# Minibinder variants against prefoldin subunit 3

The target was prefoldin subunit 3 from *Saccharomyces cerevisiae*.

Target sequence: MDTLFNSTEKNARGIPQAPFIENVNEIIKDPSDFELCFNKFQERLSKYKFMQESKLATIKQLKTRIPDLENTLKICQSLRNHSDEGDESDEPILLHYQLNDTLYTKAQVDIPEDRADLKVGLWLGADVMLEYPIDEAIELLKKKLADSEQSLTVSTEDVEFLRENITTMEVNCARLYNWDVQRRQDLKQAQEGTKNLKI

Starting binder sequence: ARRIIRYLRIYVEELKRGPGVRLSIDTAMRILAILRRYGDDPEARELKREFIEILNRRFPGFIIIPDIA

Predicted complex (target, then binder):
Amino acid sequence: MDTLFNSTEKNARGIPQAPFIENVNEIIKDPSDFELCFNKFQERLSKYKFMQESKLATIKQLKTRIPDLENTLKICQSLRNHSDEGDESDEPILLHYQLNDTLYTKAQVDIPEDRADLKVGLWLGADVMLEYPIDEAIELLKKKLADSEQSLTVSTEDVEFLRENITTMEVNCARLYNWDVQRRQDLKQAQEGTKNLKI
Amino acid sequence: ARRIIRYLRIYVEELKRGPGVRLSIDTAMRILAILRRYGDDPEARELKREFIEILNRRFPGFIIIPDIA
Repeated sequence: MDTLFNSTEKNARGIPQAPFIENVNEIIKDPSDFELCFNKFQERLSKYKFMQESKLATIKQLKTRIPDLENTLKICQSLRNHSDEGDESDEPILLHYQLNDTLYTKAQVDIPEDRADLKVGLWLGADVMLEYPIDEAIELLKKKLADSEQSLTVSTEDVEFLRENITTMEVNCARLYNWDVQRRQDLKQAQEGTKNLKI
Repeated sequence: ARRIIRYLRIYVEELKRGPGVRLSIDTAMRILAILRRYGDDPEARELKREFIEILNRRFPGFIIIPDIA
């Protein structure tokens, strides 16, 4: 029984494949071990379900984060290449800065003569903003986007793998339960036959 | 992939032996989702047909619509 879980195949992330129980009698050698065996299978099933919930939460977070990274990268690239028409690259970018609901003033982003000197502030997390030269910001954003896209692909694969494992474990548990019900009914029939013979 | 279909065949054959073999709605829906996913496999399609017949007998208050393609 313990070797059944220890020697199973794993996917690329190390998530174990649920065992396919062909014959319950090979798993339960002593009927008194049923409750322990059944509880171990239920425990493994719960671990698979928890793992799938975690992967689904990661996917949800990535589906929000990836569009934000794409948009941030697009804006940085636009700032780097502001106005490719003629030699107007030195013109400041003019903005309307909102002071309150009805009041705006003018603001500008100064474009340095050497575009490589342009700097942006990036939020790395909820509480951290760092200033980056624009070319470093672009490379950082490209890296974070690629890593996030790969993480989304891997997490999606793992959710499908876990779906199949959960189904296999549900069937394993149902088959173990039915094996025990049949065993108890066979025992009851043997006891009734013994009563008839005790004359 | 096809290992799970062969495994589910074992369970379906057990279910055919009688109503004493337990099957919950949640487990049934999970099995249907797997069989639908492998809809290009002839074995999975046959198993799905057999499984739906079992579901209709055991859960007469539910209407299980065969594959609409």

Every structure and binding effect described here was computed rather than measured.

## 1. Arg37Phe

Due to Arg37Phe, the predicted interaction was probably undermined. Arg37, in the binder's second helix, had formed salt bridges with target Glu160 and Glu164, whereas phenylalanine only grazed Glu160 and Arg163. A neutral ring presumably suited this acidic patch less well. The starting design remained the incumbent, the best design so far.

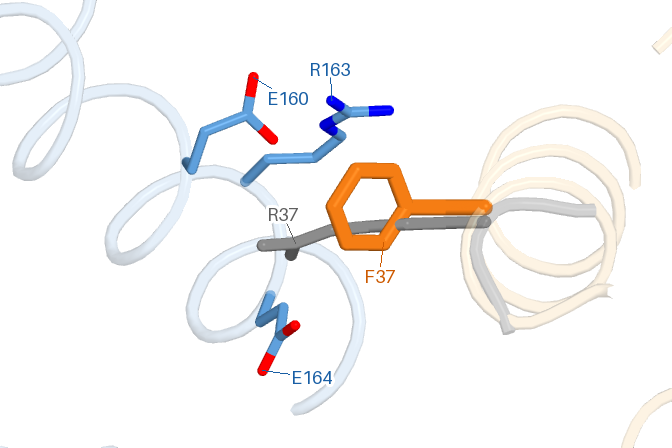
Arg37Phe beside target Glu160, Arg163 and Glu164, with the old side chain gray, the new one orange and target residues blue. The close-ups each come from a single predicted structure, whose polar contacts are dashed; the description keeps to bonds found in a majority of the models.

## 2. Tyr7Ile

Set against the incumbent, Tyr7Ile was predicted to bind better and was carried forward. In the binder's first helix, tyrosine had touched target Phe20, Ile21, Thr168 and Val171 and hydrogen-bonded to Asn172 and Arg175. Isoleucine kept only Phe20.

Nearby, binder Arg3 left target Glu9 and Phe20 for Gln17 and the Ala18 backbone, while binder Arg6 gained a salt bridge to target Glu22. The smaller side chain may have let the helix settle more favorably.

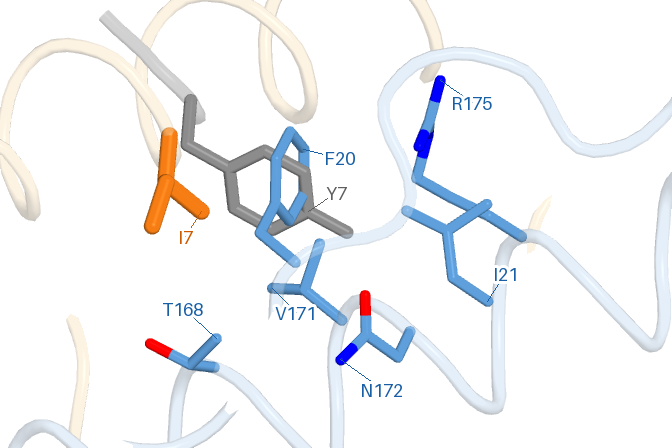
Tyr7Ile with target Phe20, Ile21, Thr168, Val171, Asn172 and Arg175.

## 3. Arg3Glu/Ser24Thr

The mutant modeled here was Arg3Glu/Ser24Thr, and it appeared to leave binding about the same. Binder position 3 lost its contacts with target Gln17 and Ala18 and brought a negative charge near target Glu22. Binder loop position 24 had no stable contact in either form. The contacts did not explain this tolerance, and the incumbent stayed.

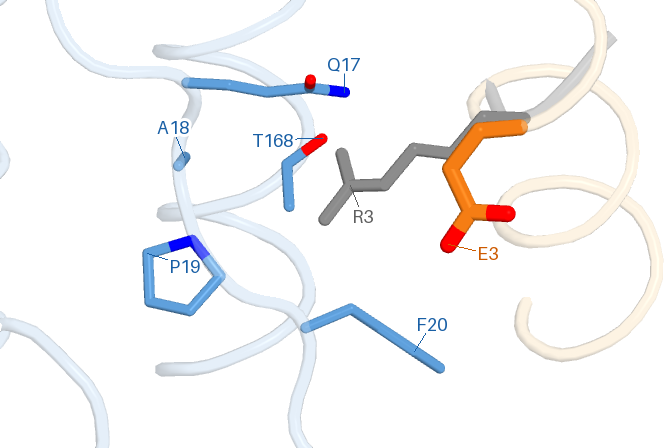
Arg3Glu with target Gln17, Ala18, Pro19, Phe20 and Thr168.

## 4. Arg3Glu/Ile4Leu

When Arg3Glu/Ile4Leu was introduced, what we saw was far looser predicted binding. In the incumbent's first helix, Arg3 had met target Gln17 and Ala18, and Ile4 had rested against target Glu164. The mutant could not be placed reliably on the target and was dropped. Since Arg3Glu had been tolerated alongside Ser24Thr, suspicion fell on Ile4Leu or on the combination.

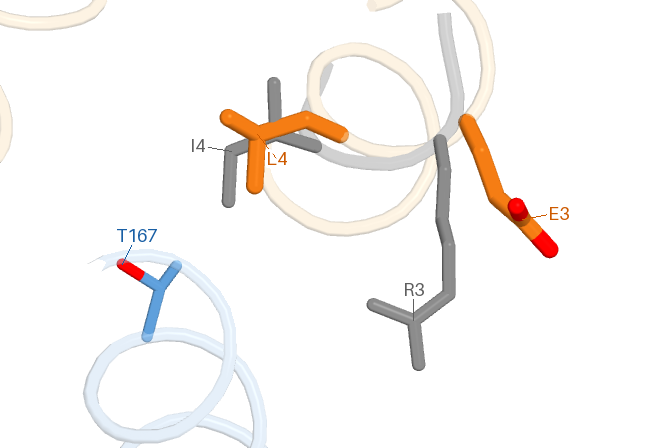
Arg3Glu/Ile4Leu near target Thr167, with the old binder laid onto the new pose.

## 5. Arg57Lys/Ile68Val

With Arg57Lys/Ile68Val in place, the binder was predicted to outbind the incumbent, and replaced it. Neither position 57, in the binder's third helix, nor position 68, in a loop, touched the target consistently before or after. Binder Tyr11 lost its contact with target Ala174. The contacts offered no reason for the gain, and neither conservative change could be credited alone.

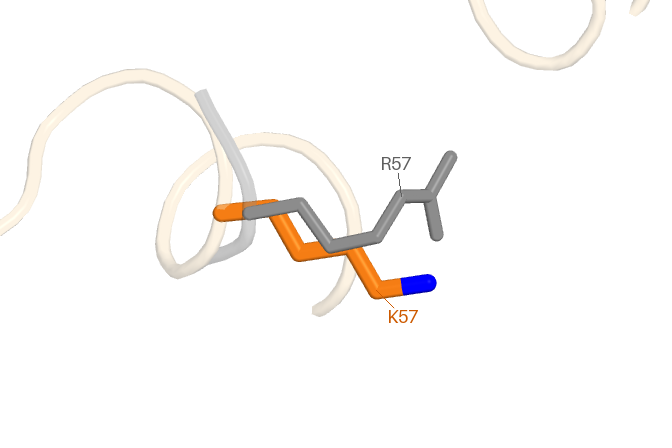
Arg57Lys, with no target residue close enough to draw.

## 6. Ile52Val

Predicted affinity for Ile52Val was essentially unaltered, so the incumbent stood. The change trimmed a hydrophobic side chain in the binder's third helix, where neither residue engaged the target. The salt bridge from binder Arg6 to target Glu22 disappeared, suggesting that it was dispensable.

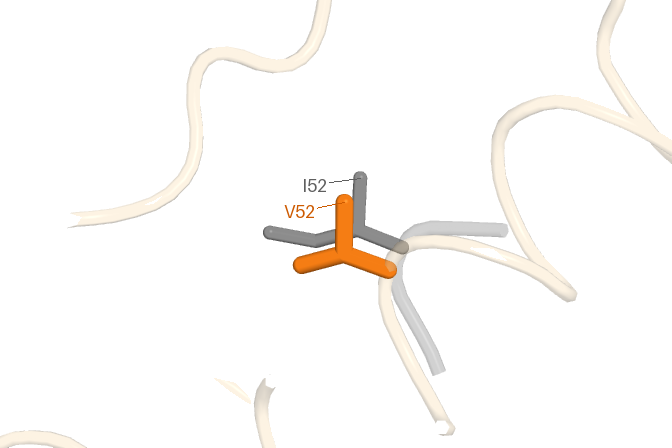
Ile52Val, with no target residue near enough to show.

## 7. Gly18Gln/Lys48Leu

Due to Gly18Gln/Lys48Leu, the modeled interaction was weakened, and the pair was not kept. Binder positions 18, in a loop, and 48, in the third helix, made no lasting target contact in either design. Elsewhere, binder Arg22, Thr27 and Arg30 lost their packing against target Tyr177, Glu170 and Arg163, respectively, although binder Tyr11 gained target Ala174 and Arg175. The harm was presumably indirect.

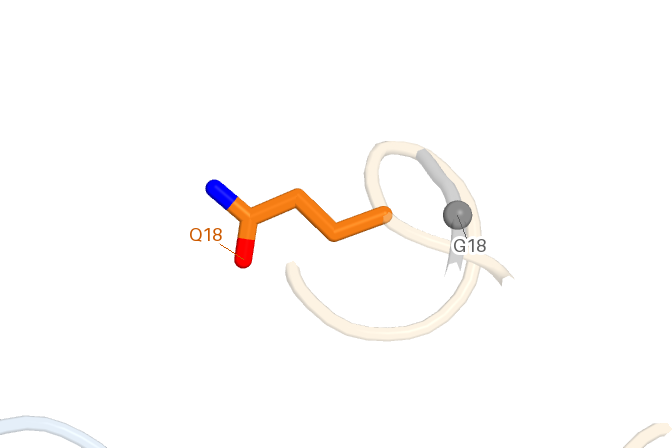
Gly18Gln, with the old binder laid onto the new pose and no target residue close enough to draw.

## 8. Arg3Trp/Arg37Asn

Compared with the incumbent, Arg3Trp/Arg37Asn came out far worse in predicted binding and was discarded. Binder Trp3 hydrogen-bonded to target Gln17 and reached Glu164 and Thr168, but lacked arginine's bond to the Ala18 backbone. Binder Asn37 offered target Glu160 a hydrogen bond in place of a salt bridge and packing. Losing that positive charge may have mattered, as with Arg37Phe, but the bulky tryptophan could also have contributed.

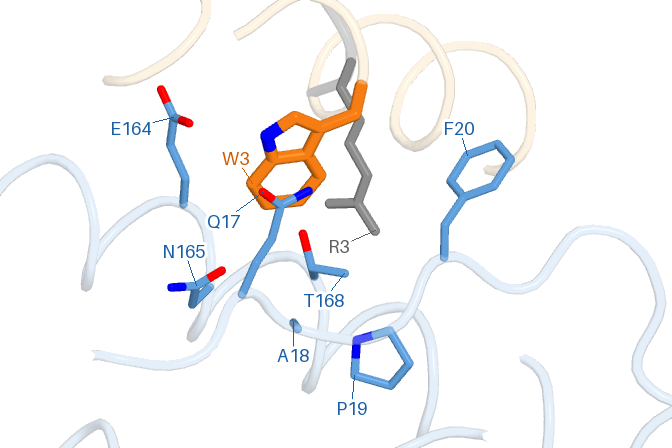
Arg3Trp with target Gln17, Ala18, Pro19, Phe20, Glu164, Asn165 and Thr168.

## 9. Arg30Trp/Ile34Arg

What was modeled next was Arg30Trp/Ile34Arg, and it appeared to impair binding severely. In the binder's second helix, Arg30 had formed a salt bridge with target Glu170, despite lying near the target's positive Lys49. Tryptophan lost that bridge, kept target Arg163 and Ile166, and added Gln52.

Binder Ile34 had lain against target Arg163, Glu164 and Thr167, whereas arginine formed salt bridges with Glu160 and Glu164. The pose shifted, and binder Arg3 and Ile4 lost contacts. The new charge pairs apparently could not make up for the original fit, and the incumbent stayed.

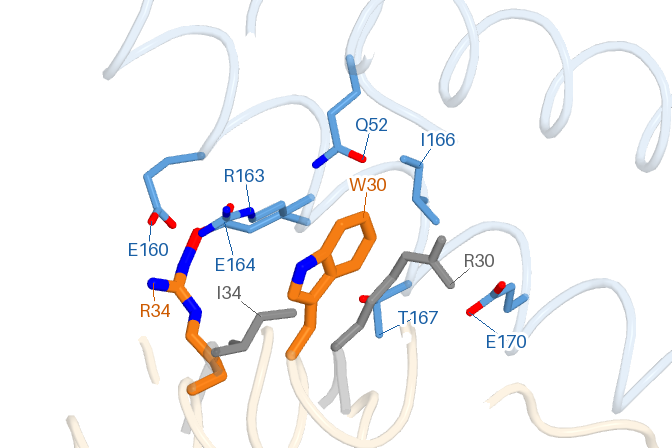
Arg30Trp/Ile34Arg with target Gln52, Glu160, Arg163, Glu164, Ile166, Thr167 and Glu170.

## 10. Gly18Gln

When Gly18Gln was introduced alone, predicted binding became far looser, and the change was rejected. Glycine had made no stable target contact, and glutamine only brushed target Asn178 and Gln182. Contacts rearranged elsewhere: binder Ile4 traded target Glu164 for Thr168, and binder Arg22 lost target Tyr177.

Glycine permits backbone angles that other residues disfavor, so the binder's loop may have depended on it. The milder loss in mutant 7 hinted that Lys48Leu had softened the damage.

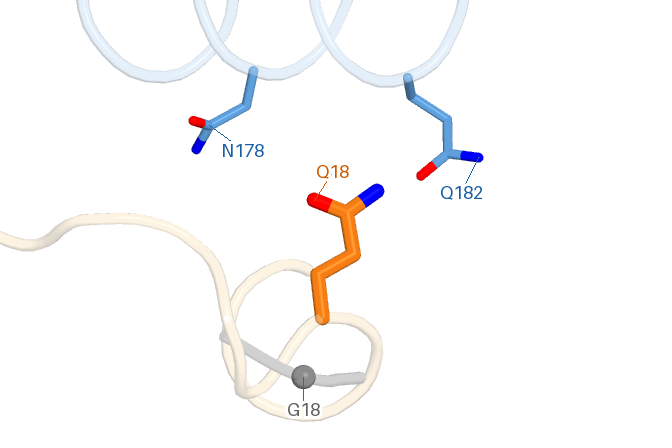
Gly18Gln near target Asn178 and Gln182, with the old binder laid onto the new pose.

## 11. Arg22Pro/Lys48Leu

With Arg22Pro/Lys48Leu in place, the binder was predicted to outbind the incumbent slightly, and both changes were carried forward. In the binder's loop, Arg22 had touched target Tyr177. Proline kept that contact and added target Ala174, which binder Tyr11 also regained. Binder position 48 still had no steady partner. Proline may have stiffened the loop while offering a compact nonpolar surface, but its share of the gain was not isolated.

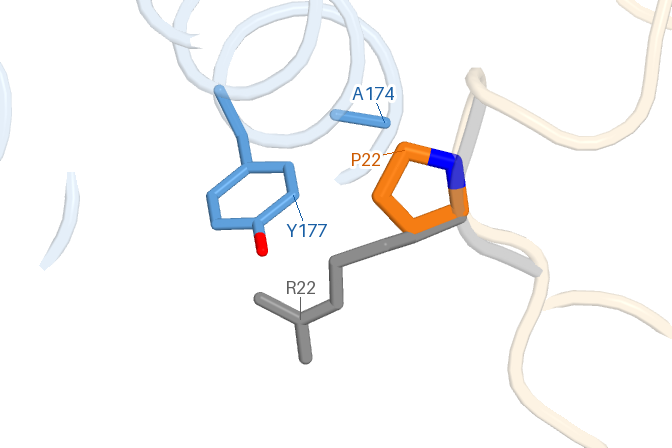
Arg22Pro with target Ala174 and Tyr177.

## 12. Ile7Tyr/Tyr11Phe

Computed affinity for Ile7Tyr/Tyr11Phe was compromised, and the incumbent held. Binder Tyr7 recovered its broad contacts, including hydrogen bonds to target Asn172 and Arg175. One turn along the helix, Phe11 kept target Val171 and Ala174 and added Arg175. Meanwhile, binder Arg3 returned to target Glu9 and Phe20, and binder Arg6 lost target Glu22.

This reversal of mutant 2 suggested again that tyrosine at position 7 seated the helix less well, although removing the hydroxyl at position 11 could also have counted.

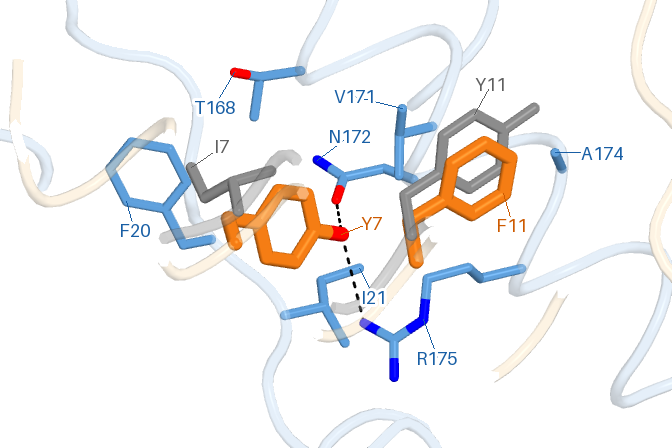
Ile7Tyr/Tyr11Phe with target Phe20, Ile21, Thr168, Val171, Asn172, Ala174 and Arg175.

## 13. Ile4Leu/Ile34Tyr

Due to Ile4Leu/Ile34Tyr, the predicted interaction was greatly undermined, and the mutant was set aside. Binder Leu4 kept target Glu164 and added Thr167. Binder Tyr34 retained only target Glu164, losing Arg163 and Thr167, and binder Arg30 and Ala33 also came away from Arg163. The ring may have been too large for the second helix to lie close. However, Ile4Leu had also featured in mutant 4, so either change could have been responsible.

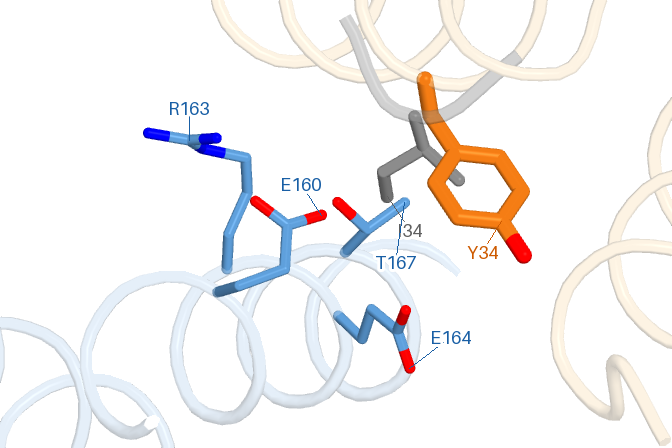
Ile34Tyr with target Glu160, Arg163, Glu164 and Thr167.

## 14. Ile7Arg

Set against the incumbent, Ile7Arg was predicted to bind worse and was not kept. Like isoleucine, arginine touched target Phe20, and it added a hydrogen bond to Thr168. The pose shifted, however: binder Arg3 lost target Gln17 and Ala18, and binder Ile4 moved from target Glu164 to Arg163 and Thr167. As with tyrosine, a larger, hydrogen-bonding side chain seemed to gain contacts at its neighbors' expense.

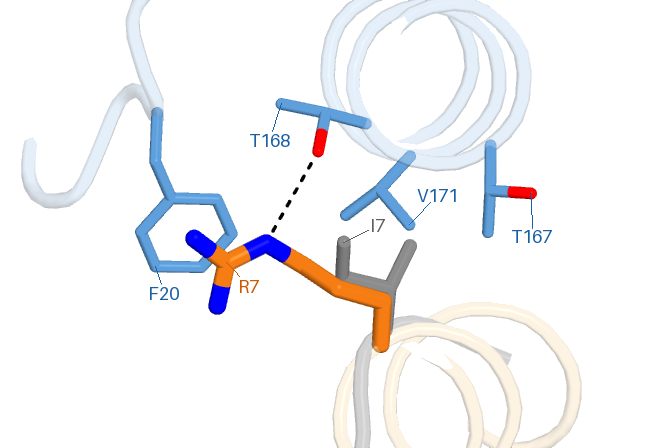
Ile7Arg with target Phe20, Thr167, Thr168 and Val171, with the old binder laid onto the new pose.

## The final design and what the target wants

The best design was mutant 11, predicted to bind far better than the start. It carried Tyr7Ile/Arg22Pro/Lys48Leu/Arg57Lys/Ile68Val, and its interface was modeled with confidence.

Final binder sequence: ARRIIRILRIYVEELKRGPGVPLSIDTAMRILAILRRYGDDPEARELLREFIEILNKRFPGFIIIPDVA

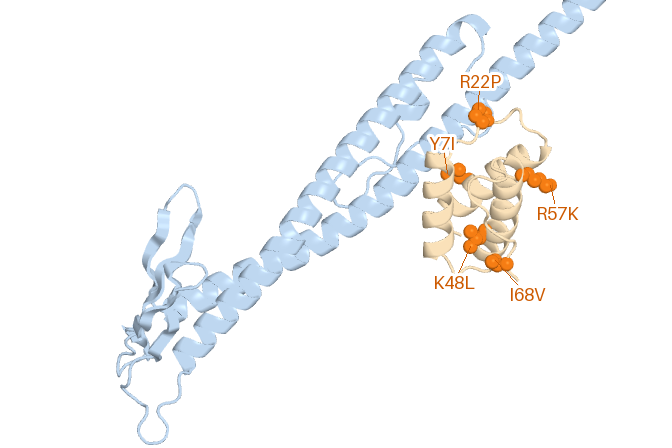
The final complex, with the target pale blue, the binder pale orange and side chains that differ from the start as orange spheres.

On the binder's first helix, the predictions favored a compact hydrophobic residue at position 7, where isoleucine joined Ile10 against target Phe20. Binder Ile4 met target Glu164, binder Tyr11 covered target Val171 and Ala174, and binder Glu14, never varied, paired with target Arg175. The polar contacts of binder Arg3 and Arg6 seemed less essential.

In the following loop, the predictions favored glycine at position 18 and accommodated proline at 22 against target Ala174 and Tyr177. On the second helix, they favored arginines at 30 and 37, paired with target Glu170 and Glu160, flanking an isoleucine at 34 against target Arg163, Glu164 and Thr167. The evidence for positions 4, 22, 30 and 34 came only from paired changes. Binder Thr27 and Tyr38, both unvaried, added hydrogen bonds to target Glu170 and Glu164.

The predictions argued against tyrosine or arginine at binder position 7 and glutamine at 18 and, less certainly, against leucine at 4, large residues at 34 and loss of positive charge at 30 or 37. They favored a good fit of both helices over extra contacts from any single side chain.